A phenylalanine ring on a helix is the most distinctive feature of the site considered here, because its neighbours are mostly smaller, aliphatic side chains. Arginines, a histidine and glutamates lie around this oily ground, so the surface offers both greasy and charged partners. It belongs to a LysR substrate-binding domain-containing protein from Streptomyces; LysR-type proteins are typically bacterial transcription regulators. All structures and binding outcomes described below were computed; none was measured.

Target sequence: MGGLLAMLESREIQLALLWDYHWRRVDDPCLTVTHLIDDPTVLIVARDHRLAGRESVDITELTDENWITRADEHPVADVLARTCQAAGFRPTVSFHAHDYQEAQAMVSIGLGIALAPRPALTNLLSGIEAVSLRPSAPTRRILLARLTERRPTPAESAAEELFREVSRDIEKGYER

The binder was a nanobody, a single antibody domain that usually makes contact through three loops, CDR1 to CDR3. Its residues were numbered sequentially along the chain, not by an antibody scheme.

Starting binder sequence: EVQLVESGGGLVQAGGSLRLSCVASGITLSTLANAWYRQPPGNERDWVATIIVVLPNYADSVKGRFTVSRDNAKNTLYLQMNSLEPEDTATYYCWDFLTDIWGQGTLVTVSS

The predicted pose of the binder on its target:
Amino acid sequence: MGGLLAMLESREIQLALLWDYHWRRVDDPCLTVTHLIDDPTVLIVARDHRLAGRESVDITELTDENWITRADEHPVADVLARTCQAAGFRPTVSFHAHDYQEAQAMVSIGLGIALAPRPALTNLLSGIEAVSLRPSAPTRRILLARLTERRPTPAESAAEELFREVSRDIEKGYER
Amino acid sequence: EVQLVESGGGLVQAGGSLRLSCVASGITLSTLANAWYRQPPGNERDWVATIIVVLPNYADSVKGRFTVSRDNAKNTLYLQMNSLEPEDTATYYCWDFLTDIWGQGTLVTVSS
């Protein structure tokens, strides 16, 4: 099962924001899920890295790279391991970052490369660039969930429509 | 540069109030979900409050005392903290759901 991002509970509303990846889909029959957003993974590299300026990179080109990943059991570590395994290699991790700001900083000084969700804006830390992955980036789904046996209240239905509208606006921002 | 910057922390006596702000730059705060977390001295980071679009949700320990809000025009997340207790002493962090970016934190100390 994917991860829980947030719960929204009141007398009339019981909703959750969840996420998953294709290898660990949310499939609990107690939950009815609505797909809101596809959040693809990108590669970030230092501006002077050999891959900087590429439109895209095949994952098999990354076998000799040093990687920066998130500390502990963060899902990005699982994404990296699975992506590299599918391409036939194990990543060498040189640093475990506490958050994406630290990861970007380590990439910028040449300590390694990293996977990150696509930024909501075009503003990356100075000295790094984002590069697309081939054949397809791992994609995090952002989901809205409710209990299947519970009928939606009018408040929940209105909230779901608002989530859909906001999600469309967010995805439009990805195209900029 | 992308960052979240918390402010408004400080020393306050039990029963007092503080308002925390978290200003985003380089990103637009997500209209989907933002949150406040806190880390008491020597303890793990705990969830405090989440705002999903315009709908707030709270940890049981702060319900009725804290209010989360977001001003999208100012790109700022707020936490209004009333009736503060010594157990509310912690470093408070803001968080953006879509980018998974955390702020540096602001320290709140509640004296008895």

The phenylalanine is the target's Phe163. The starting binder, the first parent, could not be placed reliably on the target, so its own contacts were unknown.

### Trial 1: Thr31→Ile and Leu98→Arg

Thr31 lay in CDR1 and Leu98 in CDR3. Neither had a dependable contact in the parent. The swaps exchanged a small polar side chain for an oily one, and an oily one for a long, positively charged one. The double variant was scored against the parent, and its predicted binding was judged worse, so the parent stayed. No reliable contacts emerged for either new residue. One possible reason is that Arg98 brought a positive charge towards a region containing the target's Arg140, but the swaps were not separated.

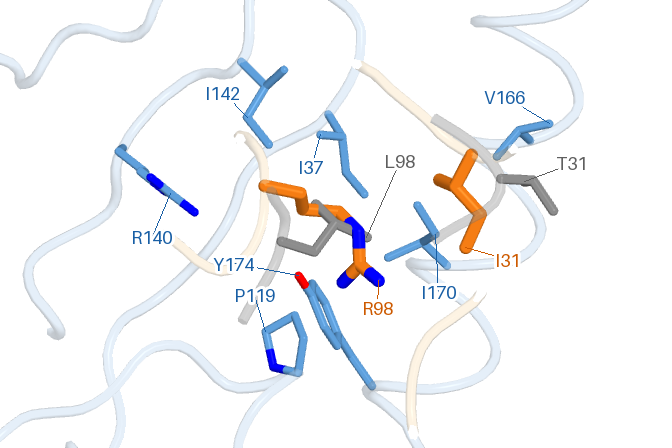
Close-up of Leu98→Arg and Thr31→Ile, with the old side chains in gray, the new ones in orange and target residues including Ile37, Pro119, Arg140 and Val166 in blue. These views use one predicted model apiece and draw its polar contacts as dashes; the text counts only contacts that most of the models share.

### Trial 2: Thr31→Val and Ile101→Thr

Thr31 was changed again, this time with Ile101 of CDR3. The parent's contacts at both positions remained unresolved. Predicted binding with the two swaps held at about the parent's level, and the parent was kept. Val31 was modelled against the target's Val166, while Thr101 came only marginally near Gln101. The oily pairing at position 31 was chemically sensible, but it brought no predicted gain.

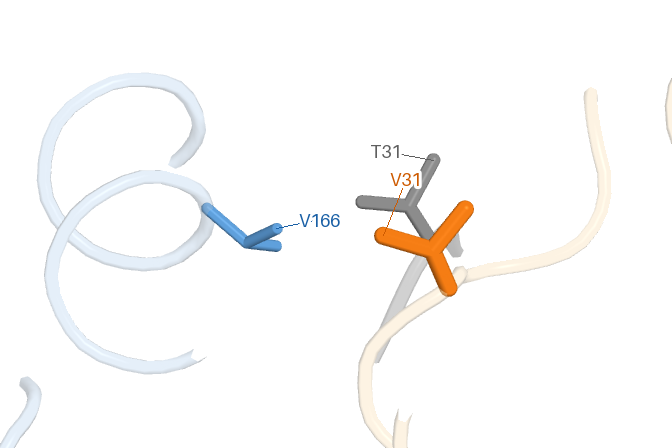
Close-up of Thr31→Val beside the target's Val166.

### Trial 3: Thr31→Leu

This swap tested a larger aliphatic side chain at position 31 alone, again without a trustworthy starting contact. In this model, Thr31→Leu appeared to leave the binder no better or worse at binding the target. The parent remained in place. Leu31 could not be placed with confidence either, so the contacts did not explain the result. The position seemed tolerant of oily side chains.

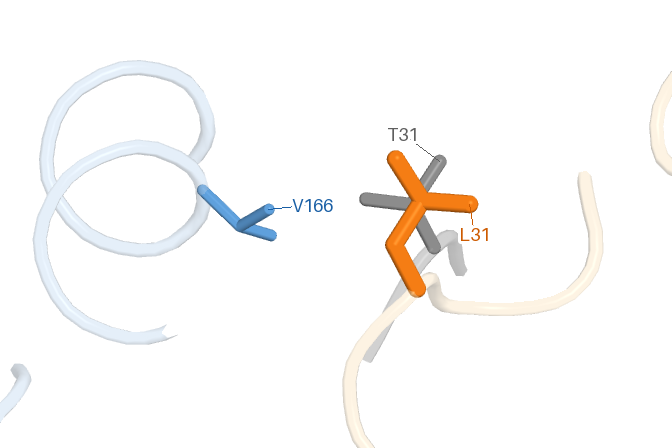
Close-up of Thr31→Leu, with the target's Val166.

### Trial 4: Pro56→Trp and Phe97→Val

Pro56 sat in CDR2 and Phe97 in CDR3, both without a reliable contact in the parent. One swap introduced a large aromatic ring; the other replaced a ring with a small aliphatic group. The calculations indicated that the pair disfavoured complex formation with the target, and the parent was retained. Neither new residue was placed dependably. Loss of the aromatic surface at 97 may have contributed, but the bulk added at 56 could equally have done so.

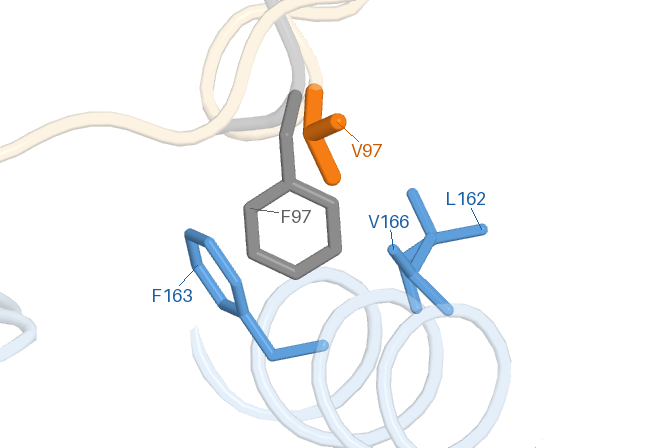
Close-up of Phe97→Val, with the old binder laid onto the new pose and the target's Leu162, Phe163 and Val166 shown.

### Trial 5: Leu55→Tyr and Thr99→Ser

Leu55 belonged to CDR2 and Thr99 to CDR3; the parent gave no firm contact for either. The modelled interface after these swaps was plausibly more stable, and both were carried forward into a new parent. Tyr55 now lay against the target's Leu8, Ile13, Ala159 and Phe163, and Ser99 against Pro119. An aromatic ring suits such an oily patch, which may account for part of the gain. The share owed to each swap was not isolated.

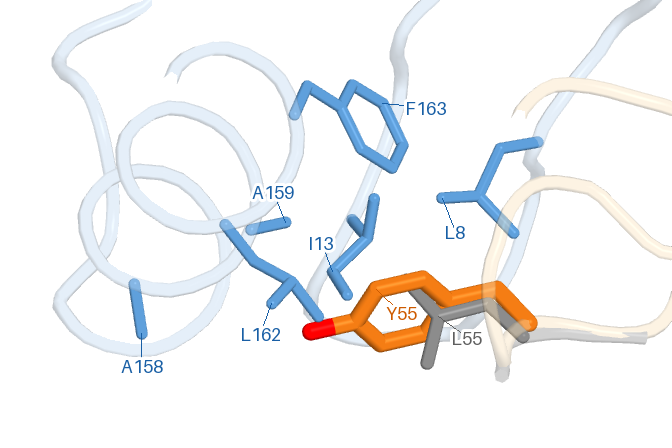
Close-up of Leu55→Tyr among target residues including Leu8, Ile13, Ala159 and Phe163.

### Trial 6: Ile52→Arg

In the new parent, Ile52 of CDR2 rested against the target's Ala6 and Phe163. The swap put a long, positively charged side chain in its place. The variant was scored against the parent, and its predicted binding was judged worse; Ile52 was kept. The binder was modelled in a different pose, with Arg52 against Ala86 and Pro135. A charge is poorly suited to the oily surroundings that Ile52 had occupied, which probably made the earlier arrangement less favourable.

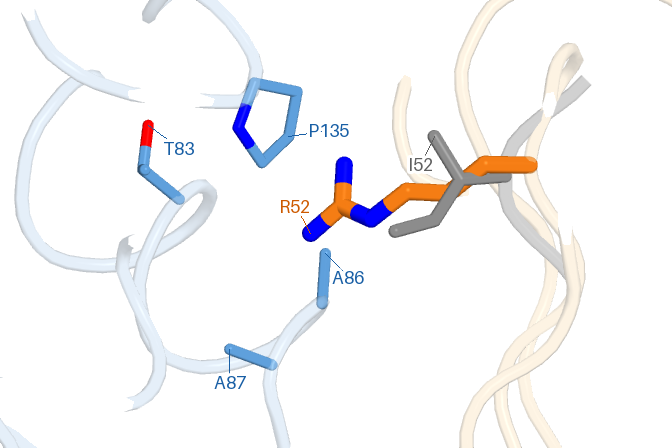
Close-up of Ile52→Arg, with the old binder laid onto the new pose and the target's Thr83, Ala86, Ala87 and Pro135 shown.

### Trial 7: Ile52→Leu

The same residue, still touching Ala6 and Phe163, was next exchanged for another aliphatic side chain of equal size but different branching. Predicted binding with Ile52→Leu improved, and Leu52 entered the parent. It contacted the target's Ala6 and Leu8, while the binder's Leu32 gained contact with Phe163. The oily character was preserved, and the altered shape may have let the neighbouring loops settle better, though the contacts alone did not prove this.

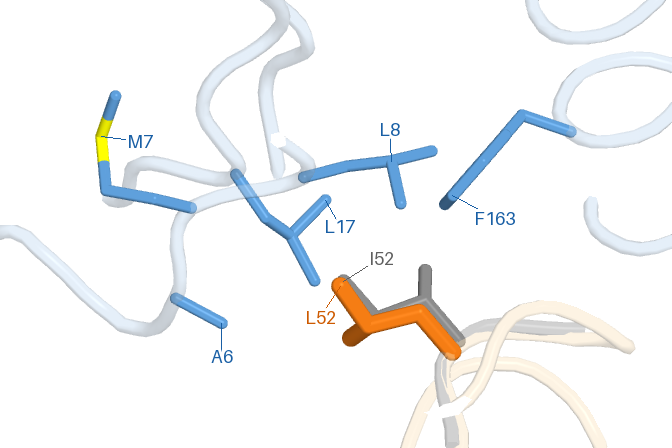
Close-up of Ile52→Leu, with target residues including Ala6, Leu8, Leu17 and Phe163.

### Trial 8: Leu98→Tyr and Ser99→Arg

Leu98 now packed against the target's Ile37, Pro119 and Ile170, and its backbone hydrogen-bonded to Arg140. Ser99 touched Pro119. In this model, the two swaps appeared to leave the binder much worse at binding the target, and the parent was unchanged. Neither new side chain had a dependable placement. The larger, more polar tyrosine and the charged arginine may both have suited this oily corner poorly, but their effects could not be separated.

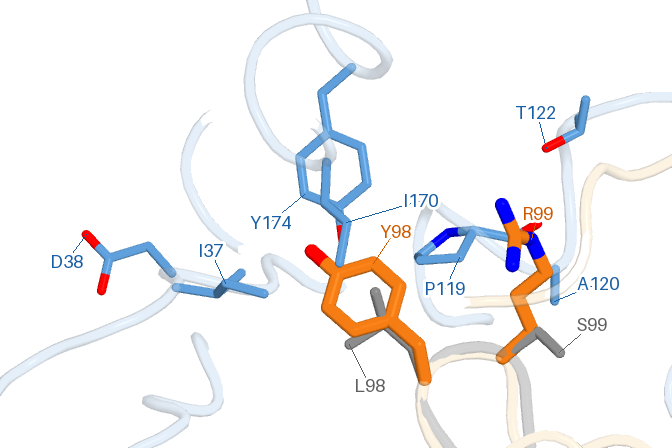
Close-up of Leu98→Tyr and Ser99→Arg, with the variant laid onto the earlier design's pose near target residues including Ile37, Pro119 and Ile170.

### Trial 9: Tyr55→His and Trp95→Phe

Tyr55 contacted the target's Leu8, Ile13, Ala159 and Phe163, and Trp95 of CDR3 contacted Leu5. The calculations indicated that exchanging both disfavoured complex formation, so the parent stood. His55 kept Leu8 and Ala159 but lost Ile13 and Phe163, while Phe95 had no steady contact. Elsewhere, Phe97 lost Ile142, and the backbone of Trp102 gained a hydrogen bond to Gln101. Both new rings were smaller, which plausibly reduced oily contact.

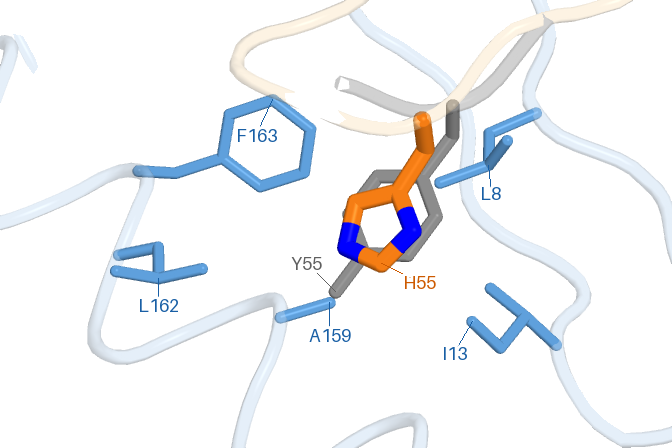
Close-up of Tyr55→His beside the target's Leu8, Ile13, Ala159, Leu162 and Phe163.

### Trial 10: Leu32→Phe and Asn57→Gln

Leu32 of CDR1 rested on the target's Leu17 and Phe163. The side chain of Asn57, in CDR2, hydrogen-bonded to the backbone of Met7. After both swaps the modelled interface was plausibly more stable, and both joined the parent. Phe32 reached Leu17, Leu36, Ile37, Ile142, Phe163 and Ile170. Gln57 packed against Ile13 and Leu15, and its side chain hydrogen-bonded to the backbone of Gln14 and Leu15. Trp47 gained Met7 and Ile13; Leu52 exchanged Ala6 and Leu8 for Leu15, and Val53 lost Val166. The larger ring and the longer amide both offered more contact, but the credit remained shared.

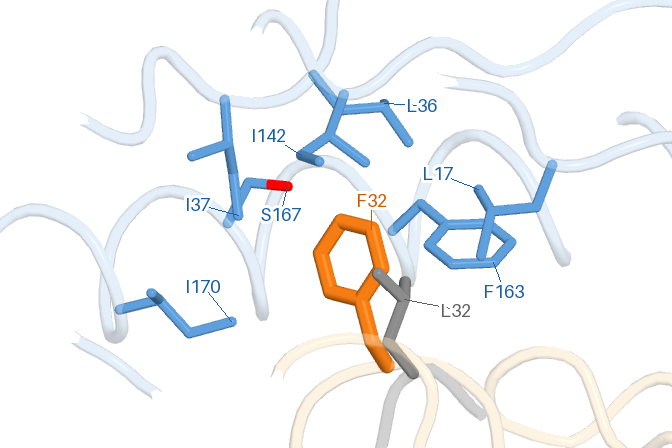
Close-up of Leu32→Phe among target residues including Leu17, Leu36, Ile37, Ile142, Phe163 and Ile170.

### Trial 11: Tyr55→Ile and Phe97→Ser

In the updated parent, Tyr55 hydrogen-bonded to the target's Gln14 and Glu156 and packed against Leu15, Ala155, Glu156 and Ala159. Phe97 packed against Leu17, Trp19 and Ile142. The double variant was scored against the parent, and its predicted binding was judged far worse; neither swap was kept. Both new residues lacked a reliable placement. Isoleucine cannot form side-chain hydrogen bonds and serine offers little oily surface, so either loss could have contributed.

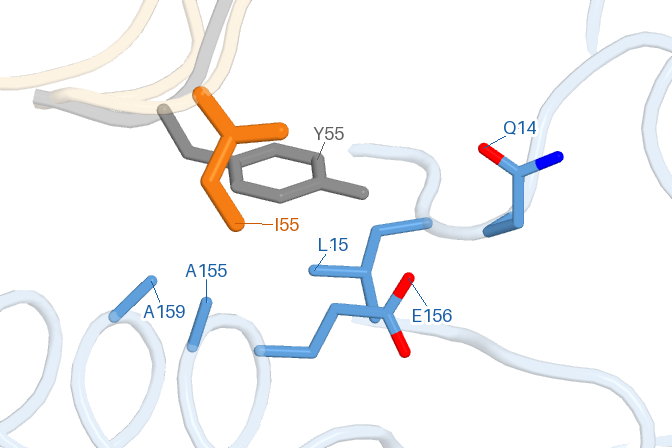
Close-up of Tyr55→Ile with the target's Gln14, Leu15, Ala155, Glu156 and Ala159.

### Trial 12: Leu52→Asn

Leu52 by now packed against the target's Leu15, Leu17 and Phe163. Predicted binding with Leu52→Asn worsened greatly, and the parent was left as it was. Asn52 retained only Phe163. Tyr55 lost its contacts with Leu15 and Ala155 and its hydrogen bond to Glu156, while Val53 gained Val166 and Val54 gained Ala159. The likely reason is that a polar amide was a poor replacement for an aliphatic side chain among oily partners.

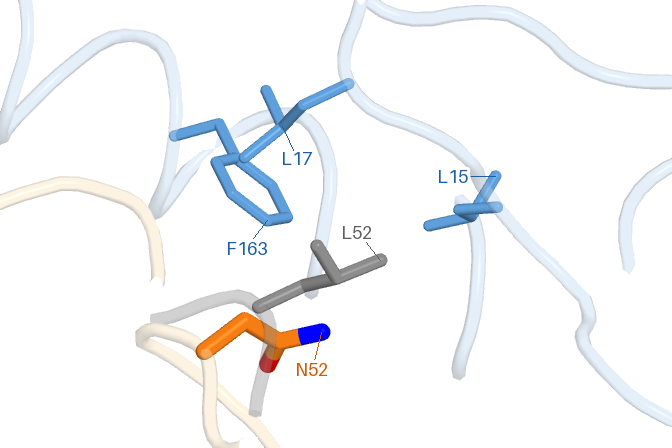
Close-up of Leu52→Asn with the target's Leu15, Leu17 and Phe163.

### Trial 13: Ile27→Gly and Tyr55→Asn

Ile27 of CDR1 made only marginal contact with the target's Pro119 and Thr122, whereas Tyr55 had the hydrogen bonds and packing described in Trial 11. In this model, the paired swaps appeared to leave the binder much worse at binding the target, and the parent was retained. Neither replacement was placed with confidence. Asparagine is polar but lacks an aromatic ring, a plausible cause of the loss, although Ile27→Gly was not tested separately.

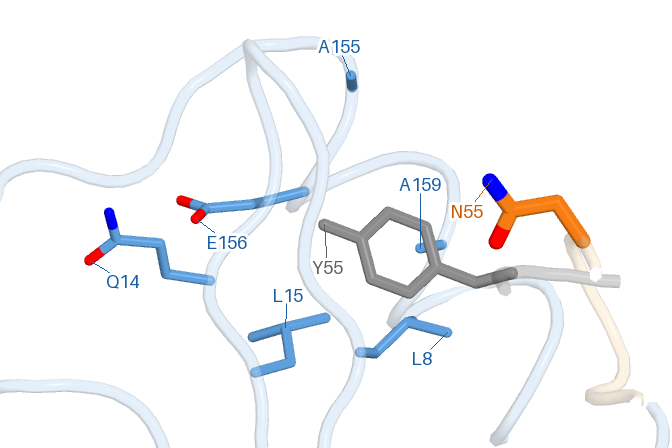
Close-up of Tyr55→Asn among target residues including Gln14, Leu15, Ala155, Glu156 and Ala159.

### Trial 14: Asp100→Ala

Asp100 of CDR3 formed a salt bridge with the target's Arg70 and a hydrogen bond with His74. The swap removed its charged group. The calculations indicated that Asp100→Ala strongly disfavoured complex formation, and Asp100 stayed in the parent. Ala100 packed against the target's Tyr100 instead. Trp47 lost Ile13, and both Leu52 and Tyr55 lost Leu15. Losing the negative charge opposite Arg70 was the most likely cause.

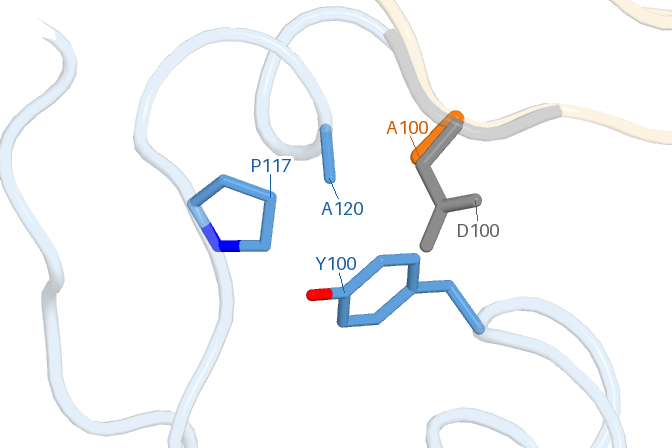
Close-up of Asp100→Ala, with the old binder laid onto the new pose and the target's Tyr100, Pro117 and Ala120 shown.

### Trial 15: Gln57→Asn and Ser99→Thr

Gln57 packed against the target's Ile13 and Leu15 and hydrogen-bonded through its side chain to the backbone of Gln14 and Leu15; Ser99 touched Pro119. After both swaps the modelled interface was plausibly much less stable, and the parent was kept. The pose shifted. Asn57 hydrogen-bonded to the backbone of Met7, and Thr99 met Pro119 and Ala120. Val53, Tyr55 and Phe97 gained Val166, Leu8 and Leu5 respectively, but Trp47 lost Met7 and Ile13, and Leu52 lost Leu15. The shorter amide may have reached less well, though Thr99 could also have contributed.

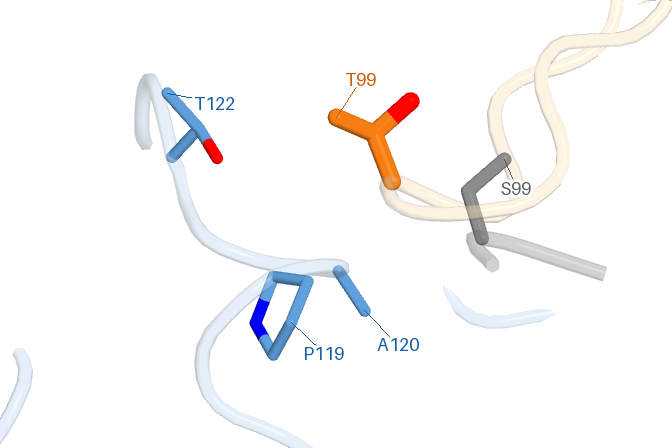
Close-up of Ser99→Thr with the target's Pro119, Ala120 and Thr122.

### Trial 16: Gly26→Glu

Gly26, in CDR1, hydrogen-bonded through its backbone to the target's Asn123. The swap added a negatively charged side chain. The variant was scored against the parent, and its predicted binding was judged equivalent, so Gly26 was retained. The backbone hydrogen bond to Asn123 persisted, which probably explains why the new side chain made little difference.

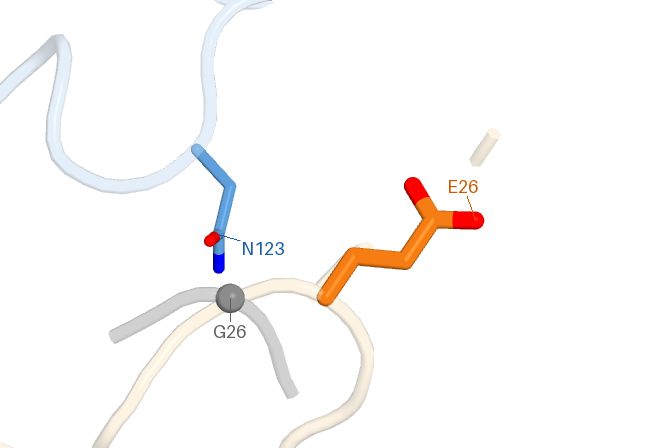
Close-up of Gly26→Glu beside the target's Asn123.

### The best design

The overall best was the parent established in Trial 10, carrying Leu32→Phe, Ile52→Leu, Leu55→Tyr, Asn57→Gln and Thr99→Ser. It was predicted to bind far better than the starting binder, with moderate confidence in its modelled interface.

Final binder sequence: EVQLVESGGGLVQAGGSLRLSCVASGITLSTFANAWYRQPPGNERDWVATILVVYPQYADSVKGRFTVSRDNAKNTLYLQMNSLEPEDTATYYCWDFLSDIWGQGTLVTVSS

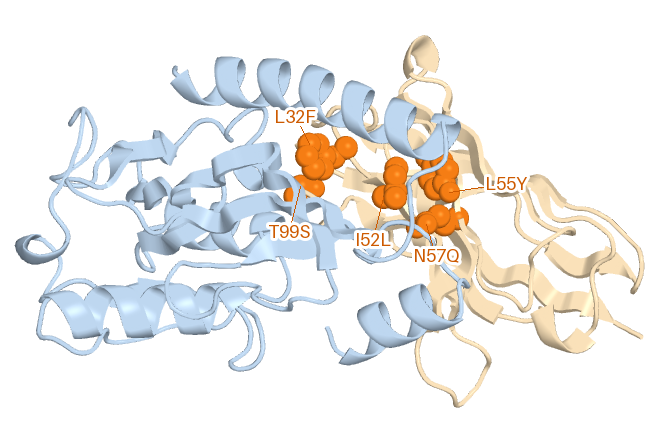
The whole final complex, with the target in pale blue, the binder in pale orange and the side chains that differ from the start as orange spheres.

### What this target wants from a binder

The predictions favoured an oily core bordered by a few well-placed polar contacts. At position 52 the lesson was clearest, since each swap was tested alone: leucine was preferred to isoleucine, while arginine and asparagine were disfavoured. Phe32 appeared to suit the pocket around the target's Leu17, Ile37, Ile142 and Phe163, though it arrived together with Gln57.

Position 55 favoured tyrosine, which combined a ring for packing with a hydroxyl group for hydrogen bonding. Histidine, isoleucine and asparagine all accompanied predicted losses, but always beside a second swap. The same caution applies to Gln57, Phe97, Leu98 and Ser99. The results were consistent with a long amide at 57, an aromatic ring at 97, an aliphatic side chain at 98 and a small serine at 99.

Asp100 carried the clearest charged contact, and its loss alone was predicted to be severe; a negative side chain facing the target's Arg70 should therefore be kept. Positions 26 and 31 looked more forgiving, so they offered less obvious leverage. Overall, the predictions advised against placing charge or small polar groups in the oily core, trimming its aromatic rings, or removing the acid that faces Arg70.